# Side-chain recognition at the surface of a NERD domain protein

The target is a NERD domain-containing protein from Bacillaceae.

Target sequence: MVIKPYKETLPLQIMRCLIPRYKLPPDAKQSYFYMEKGHEGEQKFAALLESLSNNFIILHDLLLVHDSTIFQIDALLITHKTIYLFEVKNYEGEFYIESDIWYTLSGKEIKNPLLQLNRCVSLLRQFLQKSGFKLPIKGKVIFINPEFTLYQAPPQLTIVLPSQLNRFLSQFNGNFPTPGKSLKKIADIIVANHVNEASHRPSHYDYDQLKKGIVCKQCKSLSTSYIRRLVVCDDCNYEEDVDSSVKRSIKEFQLLFPQENITTSIIHEWCRVTPLKLIRRVLVRYFTMKGQGKNIYYVDSNR

Starting minibinder: GRRKRRKLSLDEFIILYIVMMMKGISGFRIQNEMVEKLEGMSPEERKKAIKSLRKELKELAEDFKYS

All structures and binding outcomes described here are computed predictions, not measurements.

## The helices and the C-terminal tail

The first trial puts proline in place of the binder's Glu39, which hydrogen-bonds to target His204, and isoleucine in place of Leu57, which rests against target Ala28 and Ser31. In a word, the prediction is worse, and the parent, the best design so far, stays. The variant cannot be placed reliably on the target. Proline may disrupt helix 2, or branched isoleucine may fit helix 3 poorly.

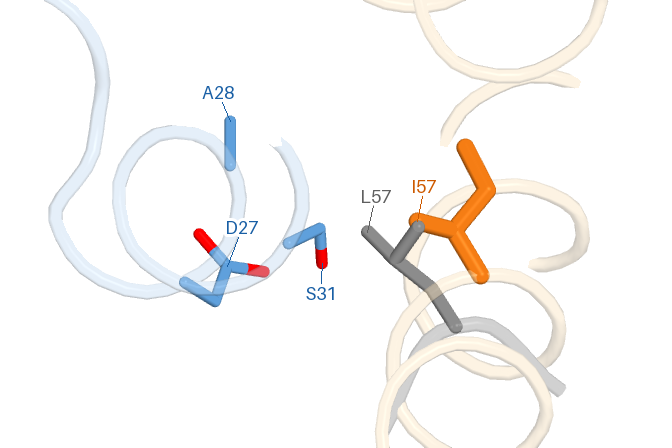
Isoleucine (orange) in place of Leu57 (gray), with target Asp27, Ala28 and Ser31 (blue). Dashes in these pictures mark polar contacts in a single prediction; only those that persist from model to model count as bonds in the text.

Leucine next replaces both Glu39 and Phe28, whose ring lies among target Leu10, Pro11, Ile14, Arg201 and Pro202. The pair seems inconsequential for predicted binding and is not kept. Leu28 retains target Pro11 and Arg201, while Leu39 has no lasting partner. The Glu39 hydrogen bond thus looks dispensable, and an unlikely explanation for the first result.

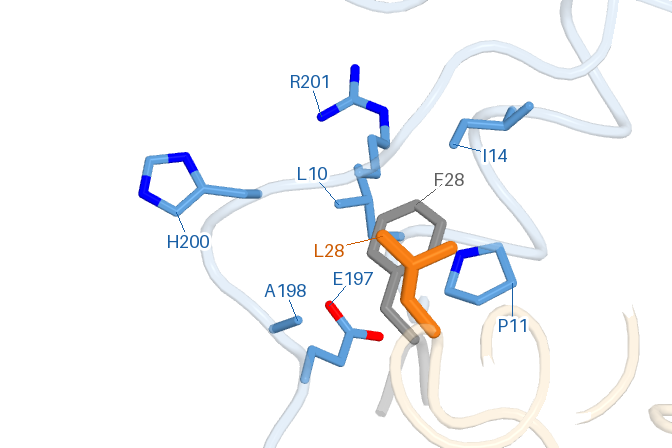
Leucine in place of Phe28, near target Pro11, Ile14 and Arg201.

Methionine goes in place of Tyr17, which touches target Pro11 and Met15, and histidine in place of Tyr66, which touches target Phe95, Thr104 and Lys108. The computed verdict is improved binding, and both enter the parent. Met17 stays against target Met15, while His66 meets target Glu92 and Gly93, forming a backbone-to-backbone hydrogen bond with Glu92. A flexible nonpolar side chain in helix 1 or a reseated tail could explain the gain.

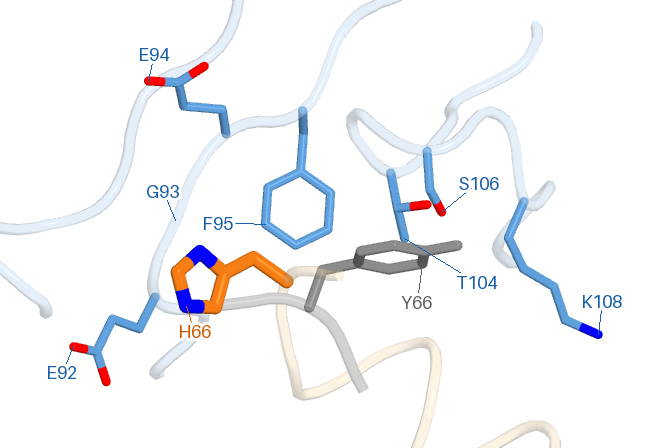
Histidine in place of Tyr66, near target Glu92, Gly93 and Phe95.

The fourth trial puts isoleucine in place of binder Leu10, glutamine in place of Ala61 and asparagine in place of Ser67. On the target, the leucine touches Tyr22, Tyr205 and Gln209, the alanine meets Ser31 and Tyr34, and the serine grazes Thr104 and Ser106. This variant is predicted to bind more loosely and is dropped. Ile10 keeps the same partners, Gln61 lies against target Gln30 and Tyr34, and Asn67 settles on nothing. Position 61 may have little room for a longer, polar side chain.

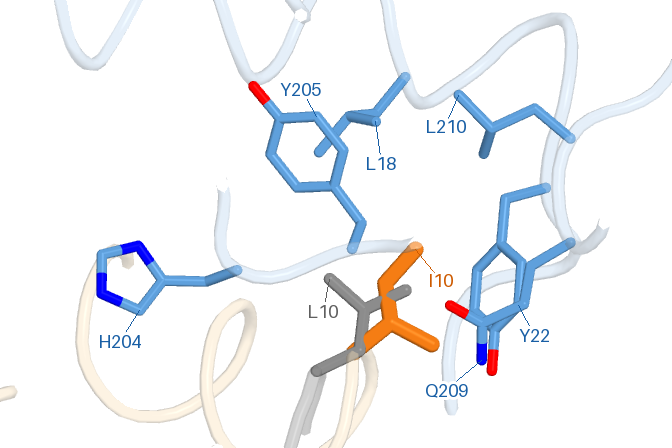
Isoleucine in place of binder Leu10, near target Tyr22, Tyr205 and Gln209.

## Around target Ser31 and Tyr32

Lysine replaces Ile18, which sits against target Ser31 and Tyr32. Alongside it come glutamine in place of Glu62 and methionine in place of Asp63, the respective neighbors of target Lys108 and Ile110. The prediction, in short, is far worse, and the parent stands. No dependable bound arrangement emerges, so contacts cannot explain the loss, though burying a charge where isoleucine sat is a plausible cause.

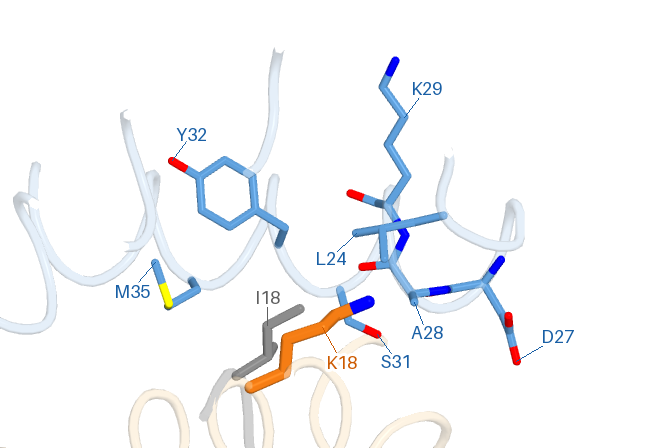
Lysine in place of Ile18, superimposed on the parent's pose near target Ser31, Tyr32 and Met35.

The sixth trial tries leucine in place of the same Ile18, with tyrosine in place of Leu8, a neighbor of target His204. The combination appears unfavorable to modelled binding and is set aside. Tyr8 adds a hydrogen bond to that histidine. Leu18 keeps target Tyr32 but trades Ser31 for Met15 and Ala28, and binder Met21 loses target Met15. Shape may matter at position 18 as well as nonpolar character, although Tyr8 could share the blame.

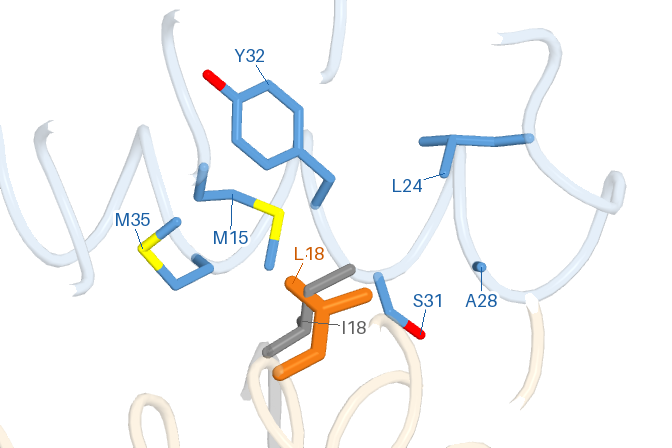
Leucine in place of Ile18, near target Met15, Ala28 and Tyr32.

## Helix 2 and its surroundings

Tryptophan goes in place of Phe28, at the target patch around Pro11 and Arg201, and tyrosine returns in place of His66, beside target Glu92 and Gly93. Predicted binding holds steady, and the parent is unchanged. Trp28 touches target Pro11, Ile14 and Arg201, while Tyr66 gives up the backbone bond and meets target Phe95. Unless these effects cancel, the third trial's gain may owe more to Met17 than to His66.

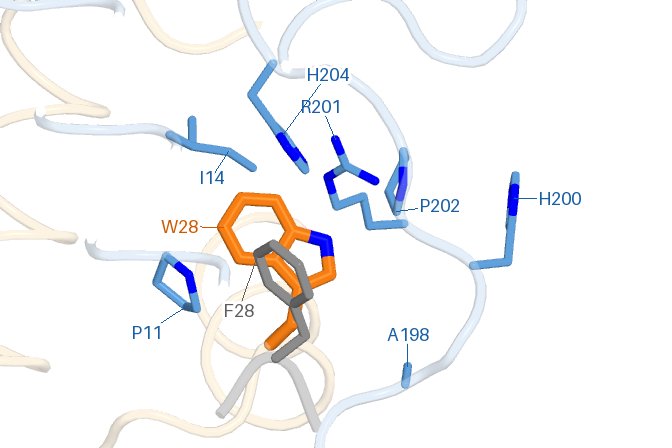
Tryptophan in place of Phe28, near target Pro11, Ile14 and Arg201.

Valine then replaces Ile30, which touches target Ile70 and Val195, and alanine replaces Lys65, which only brushes target Tyr34 and its surroundings. The variant is expected to bind much like the parent and is not adopted. Val30 keeps target Ile70, and Ala65 rests on target Tyr34. Neither position seems to need its longer side chain.

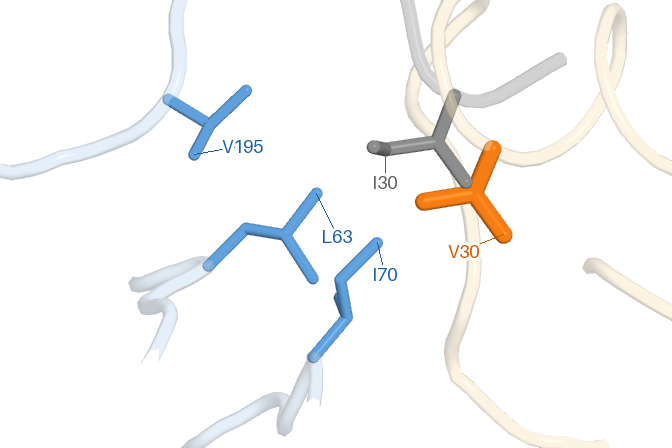
Valine in place of Ile30, near target Leu63, Ile70 and Val195.

The ninth trial puts histidine in place of Phe13, which lies against target Pro202 and His204, and threonine in place of Gly27, which scarcely reaches target Pro11. The word for this prediction is better, and both are carried forward. His13 hydrogen-bonds to target His204, while Thr27 and the backbone of Phe28 bond to target Glu197. The added bonds may help secure the binder along this polar target loop.

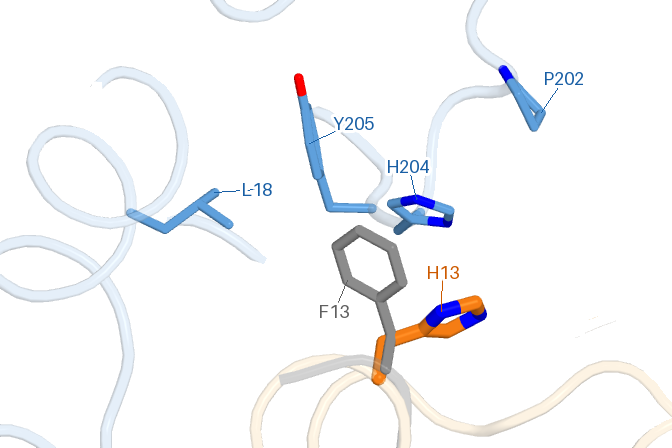
Histidine in place of Phe13, near target Pro202, His204 and Tyr205.

## The central loop and the aromatic sites

Threonine goes in place of Ile25, which touches target Leu63, and tryptophan in place of Phe64, which meets target Tyr34, Gly38 and Tyr91. Together they seem strongly unfavorable to predicted binding, and neither is kept. Trp64 holds those partners and adds target Asn90, but Thr25 finds no stable contact, and binder Met17, Ile18 and Met21 each lose some packing. Removing a nonpolar anchor from the loop may unsettle the adjoining helix.

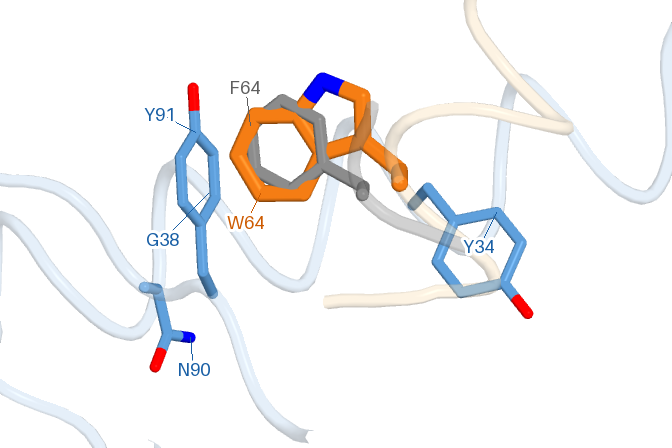
Tryptophan in place of Phe64, near target Tyr34, Gly38, Asn90 and Tyr91.

The eleventh trial puts tryptophan in place of both Phe28 and Phe64, at their respective patches, and asparagine in place of Ser67, now hydrogen-bonded to the backbone of target Glu92. The computed verdict is little change, so the parent remains. Trp28 bonds to the backbone of target Pro202, Trp64 keeps the old ring's partners, and Asn67 only skims the surface. Thr27 loses its bond to target Glu197. Since Trp64 is tolerated here, Thr25 becomes the likelier cause of the preceding loss.

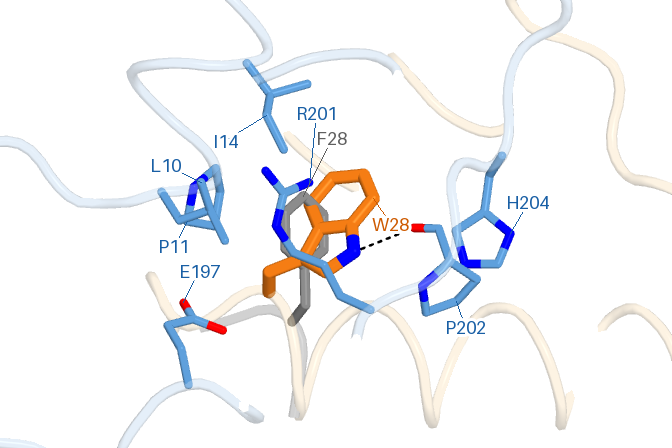
Tryptophan in place of Phe28, near target Pro11, Glu197 and Pro202.

## Target Pro11 and the polar loops

Isoleucine replaces both binder Leu10, still against target Tyr22, Tyr205 and Gln209, and Gln31, which grazes target Pro11. Asparagine again replaces Ser67 beside target Glu92. This design is predicted to bind more tightly and becomes the parent. Ile10 keeps both tyrosines, Ile31 settles onto target Pro11, and Asn67 bonds to the backbone of target Glu94. Isoleucine plausibly suits the nonpolar proline ring better than glutamine does. Because Ile10 and Asn67 also appear in the fourth trial, suspicion there falls on Gln61, though the parents differ.

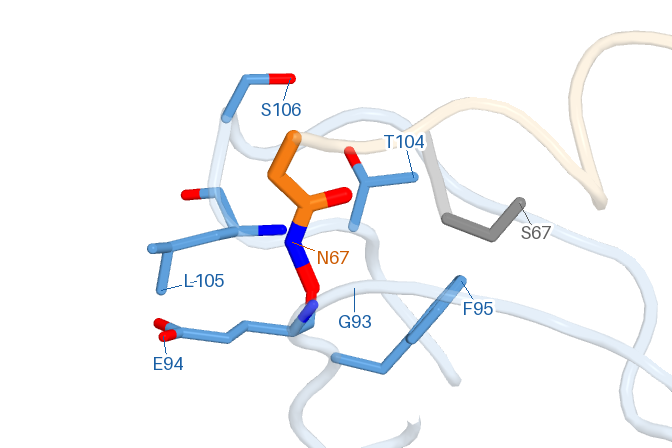
Asparagine in place of Ser67, with the old binder superimposed on the new pose, near target Glu94, Thr104 and Leu105.

Next come alanine in place of Met21, asparagine in place of Arg29 and tyrosine in place of Glu62. On the target, the methionine nestles among Pro11, Leu12, Met15 and Met35, the arginine bonds to the backbone of Asn196 and Glu197, and the glutamate forms a salt bridge with Lys108. Summed up, the prediction is much worse, and the parent stays. Ala21 reaches only target Met35, Asn29 still bonds to the loop's backbone, and Tyr62 touches the lysine without pairing its charge. An underfilled hydrophobic patch is a likely cause, perhaps compounded by the lost salt bridge.

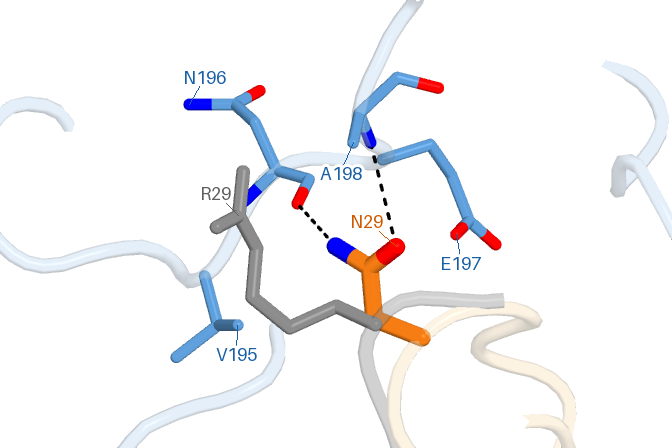
Asparagine in place of Arg29, near target Val195, Asn196, Glu197 and Ala198.

Phenylalanine returns in place of His13, which bonds to target His204, and serine in place of Asn67, which bonds to target Glu94. The reversions appear inconsequential for modelled binding and are not retained. Phe13 lies against target His204 and Tyr205, while Ser67 makes only glancing contact. Neither hydrogen bond seems essential, which points tentatively to Thr27 and Ile31 as sources of the earlier gains.

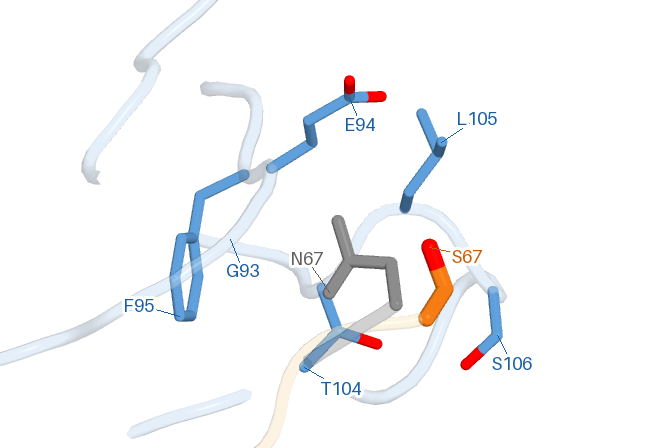
Serine in place of Asn67, near target Glu94, Leu105 and Ser106.

## The whole interface

The best design comes from the twelfth trial and is predicted to bind far better than the starting minibinder. It carries the replacements Ile10, His13, Met17, Thr27, Ile31, His66 and Asn67.

Final sequence: GRRKRRKLSIDEHIILMIVMMMKGISTFRIINEMVEKLEGMSPEERKKAIKSLRKELKELAEDFKHN

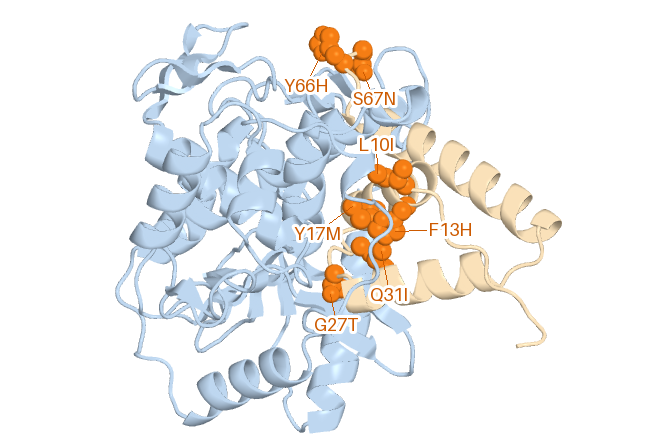
The final complex, with the target pale blue, the binder pale orange and side chains that differ from the start as orange spheres.

The predictions favor a nonpolar center, with binder Met17, Ile18, Met21 and Ile31 covering the target surface around Pro11, Met15 and Met35, and binder Ile25 against target Leu63. Around it, they favor threonine at binder position 27 beside target Glu197, a small residue at 61, and possibly an acidic one at 62 facing target Lys108. Position 28 accepts phenylalanine, leucine or tryptophan, position 64 appears to accept either large ring, and positions 13, 30 and 65 to 67 allow some variation.

They argue against charge or altered branching at 18, a short side chain at 21, polarity at 25, bulk at 61 and proline within helix 2. Since every trial combines replacements, each of these preferences remains an inference.